# Reading a nanobody interface: a LytTR family target

Our target is a LytTR family transcriptional regulator from Cytophagales, possibly just one domain of it, and our binder is a nanobody. All structures here are modelled, and every effect on binding comes from computation rather than experiment.

Target sequence: MLKVSQKEVLYIEGGKDYVKIVTPAKVYLMHETMKDMQENLGDKFIRVHRSYIVAADHIKIIKADAVVLSNDNQIPIGSLYKQELLDYFKK

Starting nanobody: DVQLVESGGGVVQPGGSLRLSCVASGYTISGLGLGWYRQAPGKEREKVAHIYIGGNLYYADSAKGRFTISRDESKNTVYLQMNSLRPEDTAAYYCRAFLSEYLVAYWGQGTLVTVSS

Modelled complex:
């Protein structure tokens, strides 16, 4: 049974039948939908794109069309997700 | 780790009711995503109802209006109240817990529900 501490997770990328859980050390596969992952991960994670959920604690910069993570990866922001992302960091 | 034990299955006539219970141990259910799945003979396992960690609920179309998921934190138990049962509800019913801290799912061994036609 694979266990992945959520504190190590940088972002989650959606696929057809699985999600990729990306950490600094490795990538894990889990047979889950993006919707179920979003609902089960709670407010420390933000869905920024149809295909991406990012860990809020690992966001370094929010650009117009992407977030830059602590490891310098850039994750695209979907237009339908932009306002919710900005609201999360409001004030 | 989390252990799940289902109970409450049995044989019931169409139109009847059953309440399934799933007792969790090893973790407090307030920190878990909790749900019920079922698998009928010859069919794929399907999601029936869920309480997500954030409190949102899900019901499959086949269950809406007839089934209610709930939980009792004092007993560390999640329930599925099944009303107006039909022969097509006949299946093994499984409790599932998702532990978000470690991104892992746990399953019970299942309880059999038979709705006689």
């Amino acid at each position: 049974m694979l266990k992945v501490s959520q504190k190590e997770v940088l972002y989650i990328e959606g696929g057809k039948d699985y999600v990729k859980i990306v950490t600094p050390a490795k990538v894990y596969l889990m047979h889950e939908t993006m919707k179920d992952m979003q609902e089960n991960l709670g407010d420390k994670f933000i869905r920024v794109h149809r295909s991406y959920i990012v860990a809020a604690d690992h966001i370094k910069i929010i650009k117009a069309d992407a977030v830059v993570l602590s490891n310098d990866n850039q994750i695209p922001i979907g237009s339908l997700y932009k306002q919710e992302l900005l609201d999360y960091f409001k004030k | 780790d989390v252990q799940l034990v289902e109970s409450g299955g049995g044989v019931v006539q169409p139109g009847g009711s059953l309440r399934l219970s799933c007792v969790a141990s090893g973790y407090t259910i307030s920190g878990l995503g909790l749900g019920w799945y079922r698998q009928a003979p010859g069919k794929e396992r399907e999601k029936v109802a869920h309480i997500y960690i954030g409190g949102n609920l899900y019901y499959a179309d086949s269950a809406k209006g007839r089934f209610t998921i709930s939980r009792d934190e004092s007993k560390n138990t999640v329930y599925l109240q099944m009303n107006s049962l039909r022969p097509e509800d006949t299946a093994a019913y499984y409790c599932r817990a998702f532990l978000s801290e470690y991104l892992v799912a746990y399953w019970g061994q299942g309880t059999l529900v038979t709705v006689s036609s």

Numbering runs sequentially along each chain rather than by an antibody scheme.

The starting design sits mainly on its CDR2 and CDR3 loops. In CDR2, Tyr52, Ile53 and Asn56 meet a target helix bearing Asp36, Glu39 and Asn40. CDR3 runs beside the target's N-terminal stretch, pairing backbones with Val4 and Gln6, while its Phe98 and Leu103 rest on largely hydrophobic surface. Salt bridges join the binder's Asp1, Lys47 and Arg96 to the target's Lys3, Asp36 and Glu32, respectively.

Each mutant changes the binder and is compared with the current lead, the best design so far.

## 1. Arg96Ile

Arg96Ile, compared with the starting design, is predicted to reduce affinity sharply. Arg96 in CDR3 forms a salt bridge with target Glu32, which a short, uncharged isoleucine cannot do. The mutant has no reliable pose, so the lost charge pair is only a likely explanation.

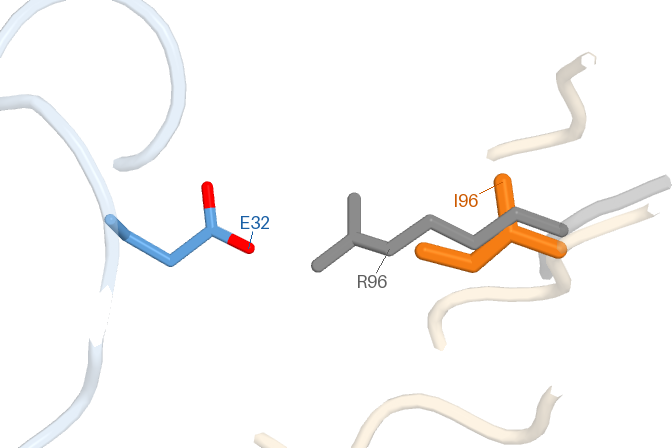
Arg96Ile beside target Glu32, with the old side chain gray, the new one orange and target residues blue. Only one of the repeated predictions is pictured each time, with dashes for its possible hydrogen bonds; the text counts only contacts that most of the models share.

## 2. Ser100Leu and Glu101Asn

With Ser100Leu and Glu101Asn, the modelled hold on the target is far looser. Both original CDR3 residues hydrogen-bond to target Gln6 through their backbones. New side chains could in principle keep such bonds, but the mutant cannot be placed with confidence and the cause stays open.

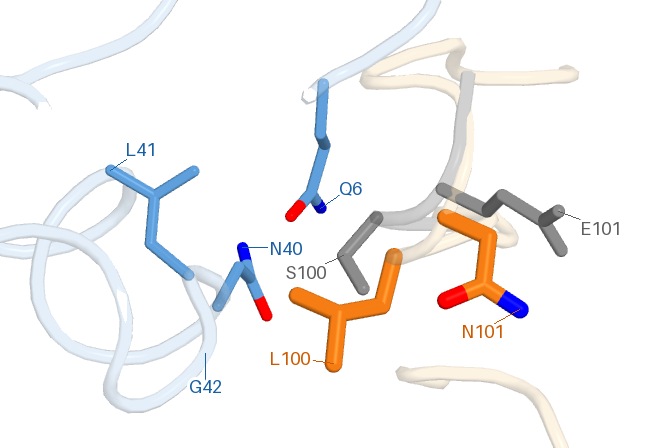
Ser100Leu and Glu101Asn near target Gln6, Asn40, Leu41 and Gly42.

## 3. Gly54Asp and Tyr58Phe

Let's talk about Gly54Asp with Tyr58Phe, both in CDR2. They hurt predicted binding badly. Gly54 only grazes target Glu39, and Tyr58 has no lasting target contact. Aspartate might be repelled by that glutamate, though no dependable pose emerges and neither change is tested alone.

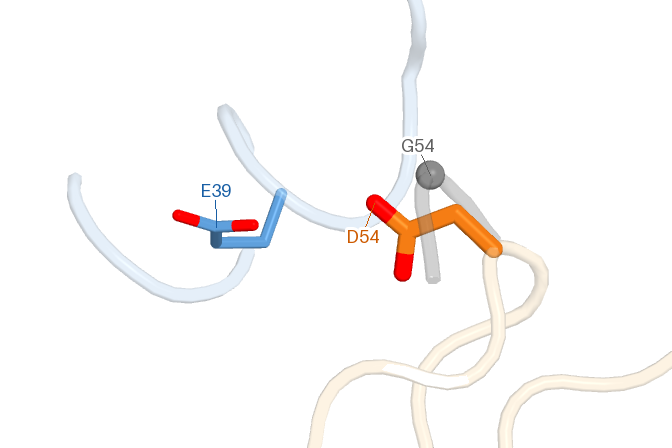
Gly54Asp beside target Glu39.

## 4. Gly54Ser and Tyr106Arg

The Gly54Ser and Tyr106Arg changes seem to help predicted binding. Unlike glycine, Ser54 packs against target Glu39 and hydrogen-bonds to it through both side chain and backbone. Neighbouring Ile53 gains backbone hydrogen bonds to target Glu39 and Asn40. In CDR3, Arg106 rests on target Met1 as tyrosine did.

Elsewhere, binder Asp1 loses its salt bridge, and Leu103 trades target Gln6 and Met37 for Val4. The closer fit to the helix plausibly outweighs the losses. This mutant becomes the current lead.

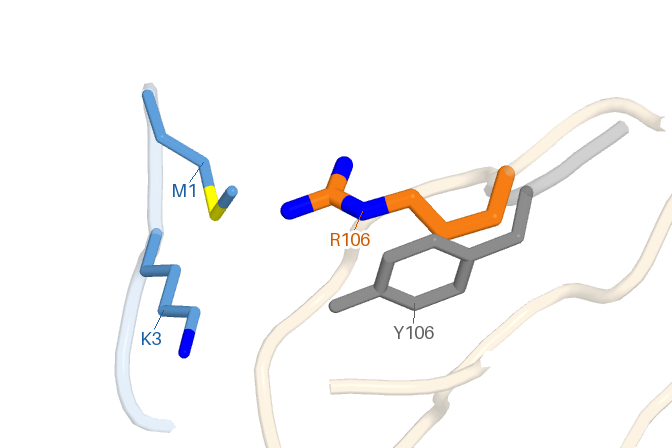
Tyr106Arg near target Met1 and Lys3.

## 5. Ile53Leu, Tyr102Glu and Arg106Tyr

Ile53Leu, Tyr102Glu and Arg106Tyr together are predicted to enhance affinity. Glu102 in CDR3 keeps tyrosine's packing on target Lys3 and backbone pairing with Val4, and adds a salt bridge to Lys3. Binder Asp1 and Val104 also regain that lysine. Leu53 still packs on target Asn40, while the restored Tyr106 only brushes Lys3.

Adding an acid and removing a positive charge near a lysine makes electrostatic sense, although the credit cannot be divided. All three changes carry forward.

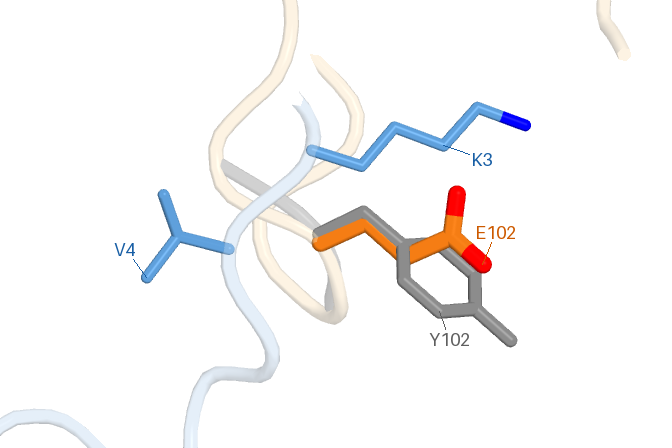
Tyr102Glu beside target Lys3 and Val4.

## 6. Gly33Pro, Tyr52Phe and Arg96Tyr

Under Gly33Pro, Tyr52Phe and Arg96Tyr, the computed hold is much looser. Pro33 in CDR1 gains packing on target Asn40. Phe52, lacking tyrosine's hydroxyl, loses the hydrogen bond to target Asp36 and packs only on Glu39. Tyr96 replaces the salt bridge with hydrogen bonds to target Glu32 and Asn40, and Ser54 loses its bonds to Glu39. The new contacts apparently cannot repay weaker pairing with the target's acids.

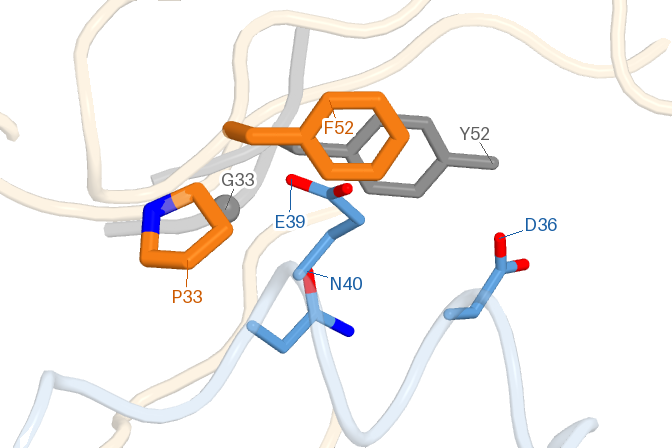
Tyr52Phe and Gly33Pro near target Asp36, Glu39 and Asn40.

## 7. Ala105Trp

Consider Ala105Trp in CDR3. It helps binding in the model. Alanine scarcely reaches target Met1 and Met30, whereas tryptophan packs against Glu32 and hydrogen-bonds to it. An indole suits this role, offering a broad face and an NH donor.

Binder His50 also gains a hydrogen bond to target Asn40 and Leu103 gains packing on Leu41, though some contacts fade, including Phe98's with target Met37. Here a single change earns the credit, and it joins the current lead.

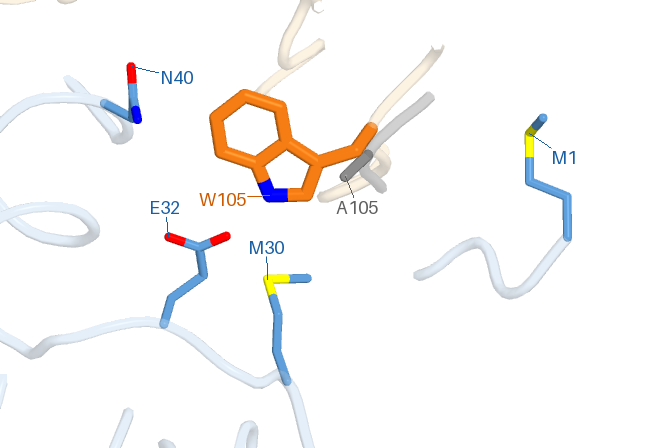
Ala105Trp among target Met1, Met30, Glu32 and Asn40.

## 8. Ser54Gly and Glu102Tyr

The Ser54Gly and Glu102Tyr reversions seem to hurt predicted binding. Gly54 gives up the hydrogen bonds to target Glu39, and Leu53 slips from the helix. Tyr102 keeps the backbone pairing and adds packing on target Ser5, but cannot form the salt bridge to Lys3. Either loss could explain the decline.

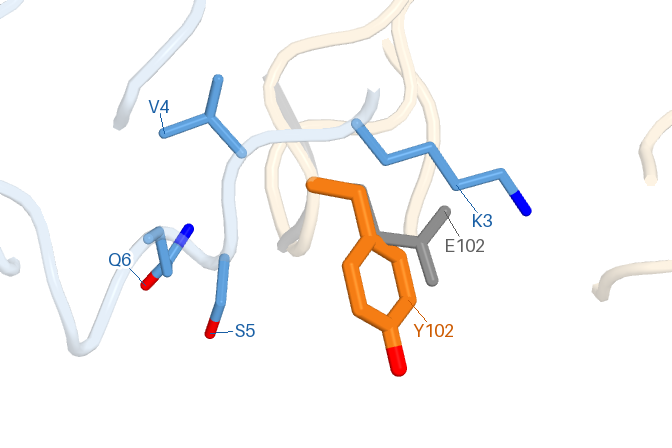
Glu102Tyr beside target Lys3, Val4, Ser5 and Gln6.

## 9. Tyr52Ile

Tyr52Ile, compared with the current lead, is expected to reduce affinity greatly. Tyr52 hydrogen-bonds to target Asp36 and lies across Asp36, Glu39 and Asn40. Isoleucine has neither the ring nor the hydroxyl. No trustworthy pose results, but both features are plausibly useful against this polar helix.

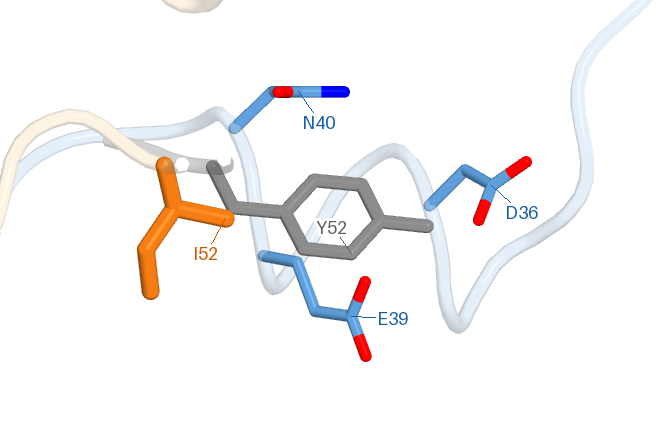
Tyr52Ile facing target Asp36, Glu39 and Asn40.

## 10. Ser54Ala and Glu101Asp

Ser54Ala and Glu101Asp leave the predicted hold far looser. Without serine's hydroxyl, Ala54 hardly meets target Glu39, and Leu53 and Asn56 lose helix contacts too. Asp101 keeps the backbone bond to target Gln6. The visible damage is therefore in CDR2, although the shorter acid at 101 may contribute.

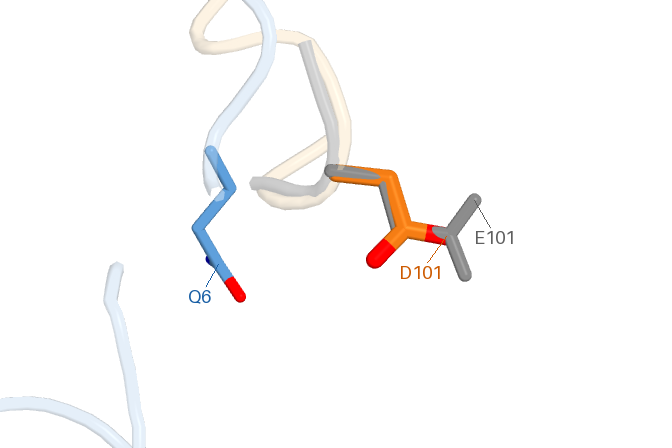
Glu101Asp beside target Gln6.

## 11. Ser54Gly, Glu102Tyr and Trp105Ala

Now take Ser54Gly, Glu102Tyr and Trp105Ala. They hurt modelled binding severely. The hydrogen bonds from 54 to target Glu39 and the salt bridge from 102 to Lys3 vanish again, and Ala105 also abandons target Glu32. Mutant 8 differs only in keeping Trp105 and suffers less, which supports the tryptophan's value.

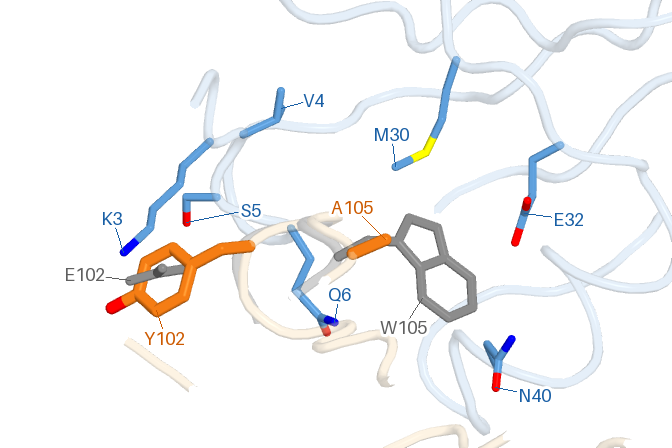
Glu102Tyr and Trp105Ala with target Lys3, Val4, Met30 and Glu32 among the nearby residues.

## 12. Glu102Asp and Leu103Trp

The Glu102Asp and Leu103Trp changes seem to hurt predicted binding a great deal. Asp102 keeps its charge but loses the salt bridge to target Lys3, perhaps for lack of reach. Trp103 touches more of the target than leucine, adding residues such as Ile12, Met37 and Phe45, yet loses leucine's backbone bond to Val4. Binder Phe98 also leaves target Met30. The bulky ring may displace the loop, so more contact need not mean a better fit.

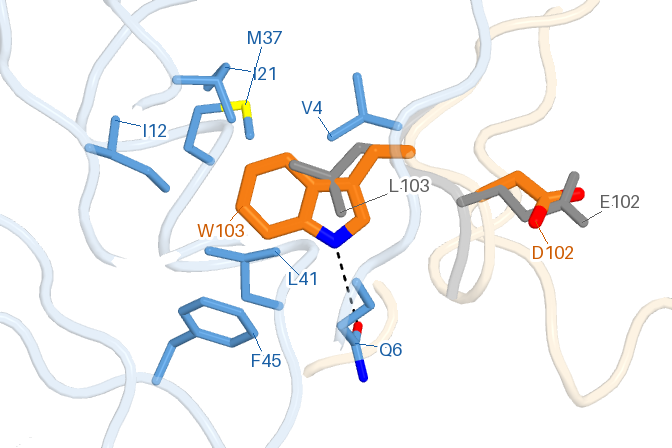
Leu103Trp and Glu102Asp with target Val4, Gln6, Ile12, Ile21, Met37, Leu41 and Phe45.

## 13. Leu53Val and Glu101Asn

Leu53Val with Glu101Asn is predicted to reduce affinity steeply. Val53 keeps leucine's contacts and adds a backbone hydrogen bond to target Asn40, while Asn101 stays paired with Gln6. Binder His50 and Tyr52 do lose contact with Asn40, but these modest shifts do not explain so large a drop.

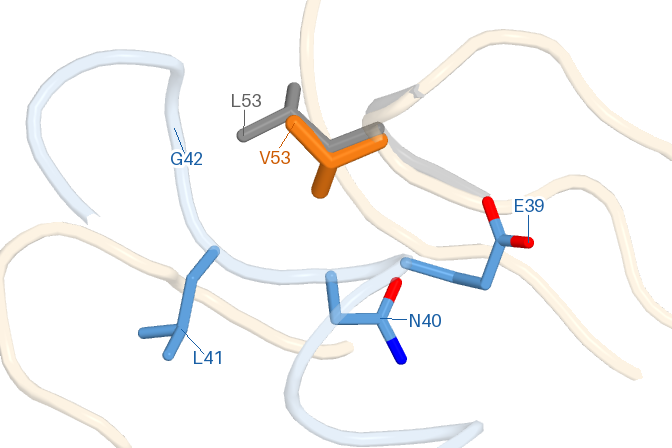
Leu53Val near target Glu39, Asn40, Leu41 and Gly42.

## 14. His50Asn, Leu53Met and Ser54Trp

With His50Asn, Leu53Met and Ser54Trp, the computed hold is much looser. Asn50 loses histidine's hydrogen bond to target Asn40, and Met53 no longer stays on the helix. Trp54 packs on target Asn40, Leu41 and Gly42 instead of bonding to Glu39. A large ring may not fit where serine sits, though any of these CDR2 changes could be responsible.

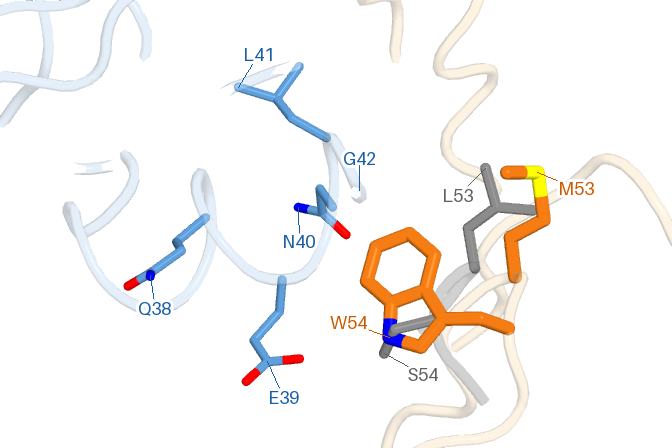
Ser54Trp and Leu53Met near target Gln38 through Gly42, with the old binder laid onto the new pose.

## 15. Leu103Thr and Val104Ile

Let's turn to Leu103Thr and Val104Ile. They are expected to hurt binding badly. Leu103 nestles against target Gln6, Val9, Ile21 and Leu41, while Val104 covers Met1 and Lys3. A smaller, polar threonine probably suits leucine's greasy patch poorly, but the mutant's placement is too uncertain to confirm this.

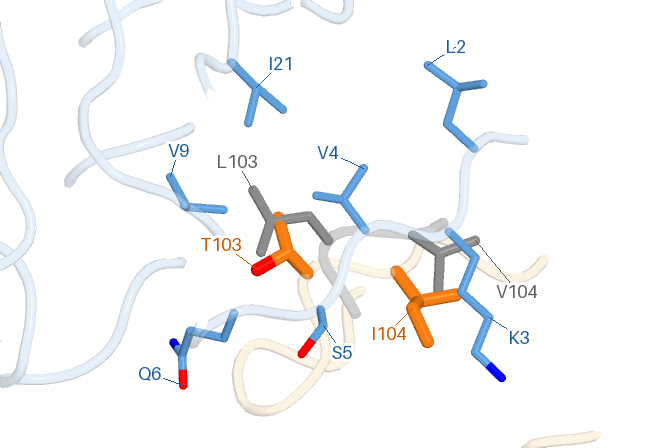
Leu103Thr and Val104Ile beside target Leu2 through Gln6, Val9 and Ile21.

## 16. Arg96Lys, Glu101Tyr and Leu103Thr

The Arg96Lys, Glu101Tyr and Leu103Thr changes seem to hurt predicted binding heavily. They touch the salt bridge to target Glu32, the backbone pairing with Gln6 and the hydrophobic patch all at once, and no convincing pose appears. Lysine keeps the positive charge, but since Thr103 also features in mutant 15, we cannot tell whether lysine would serve.

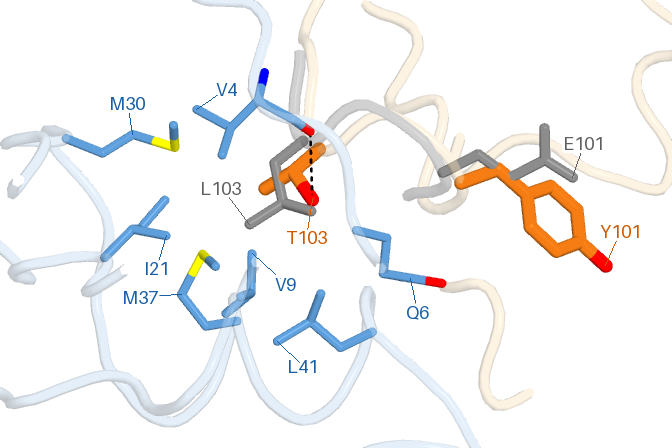
Leu103Thr and Glu101Tyr near target Val4, Gln6, Val9, Ile21 and Leu41.

## 17. His50Glu, Phe98Tyr and Glu101Asn

His50Glu, Phe98Tyr and Glu101Asn together are predicted to reduce affinity sharply. Glu50 still hydrogen-bonds to target Asn40 but brings a negative charge close to Asp36. Tyr98 keeps packing on Asn40 and loses Met30, while Asn101 retains its backbone bond to Gln6. Charge repulsion and poorer hydrophobic packing are plausible causes, despite new hydrogen bonds from binder Ser100.

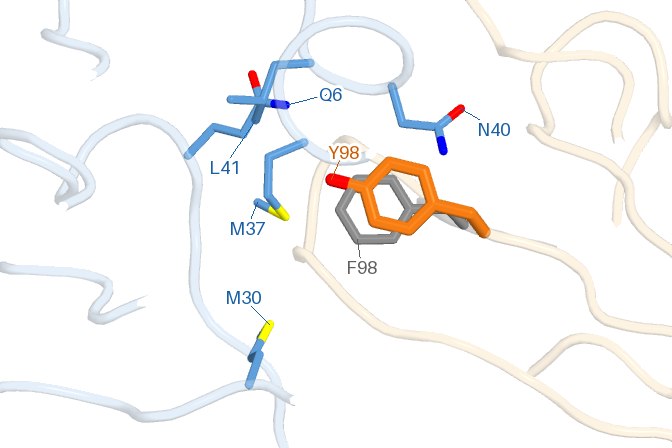
Phe98Tyr among target Gln6, Met30, Met37, Asn40 and Leu41.

## What this target wants

The best design is mutant 7, carrying Ile53Leu, Gly54Ser, Tyr102Glu and Ala105Trp. Its predicted binding is far better than the starting design's, and its modelled interface is moderately confident.

Final nanobody: DVQLVESGGGVVQPGGSLRLSCVASGYTISGLGLGWYRQAPGKEREKVAHIYLSGNLYYADSAKGRFTISRDESKNTVYLQMNSLRPEDTAAYYCRAFLSEELVWYWGQGTLVTVSS

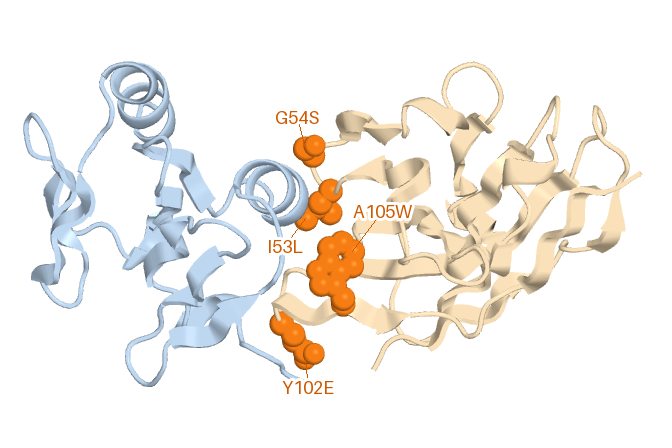
The whole final complex, with the target pale blue, the binder pale orange and side chains that differ from the start as orange spheres.

Against the target's acidic helix, the predictions favor hydrogen-bond donors in CDR2: tyrosine at 52 for Asp36, a small serine at 54 for Glu39, and histidine at 50 for Asn40, with leucine at 53 packing alongside. At target Glu32, they favor arginine at 96 for charge pairing and tryptophan at 105 for packing and hydrogen bonding.

Along the target's N-terminal stretch, they favor intact backbone pairing through binder positions 101 to 103, with glutamate at 102 to reach Lys3. The hydrophobic surface appears best served by phenylalanine at 98 and a medium-sized leucine at 103. Every mutant that replaces Glu101 fares poorly, though always with other changes and for no clear reason.

The evidence is most direct for positions 52, 96 and 105, which are changed alone. The predictions argue against removing Tyr52 or Arg96 and, more tentatively, against acids at 50 or 54, bulky rings at 54 or 103, a small polar residue at 103, and a shorter acid at 102.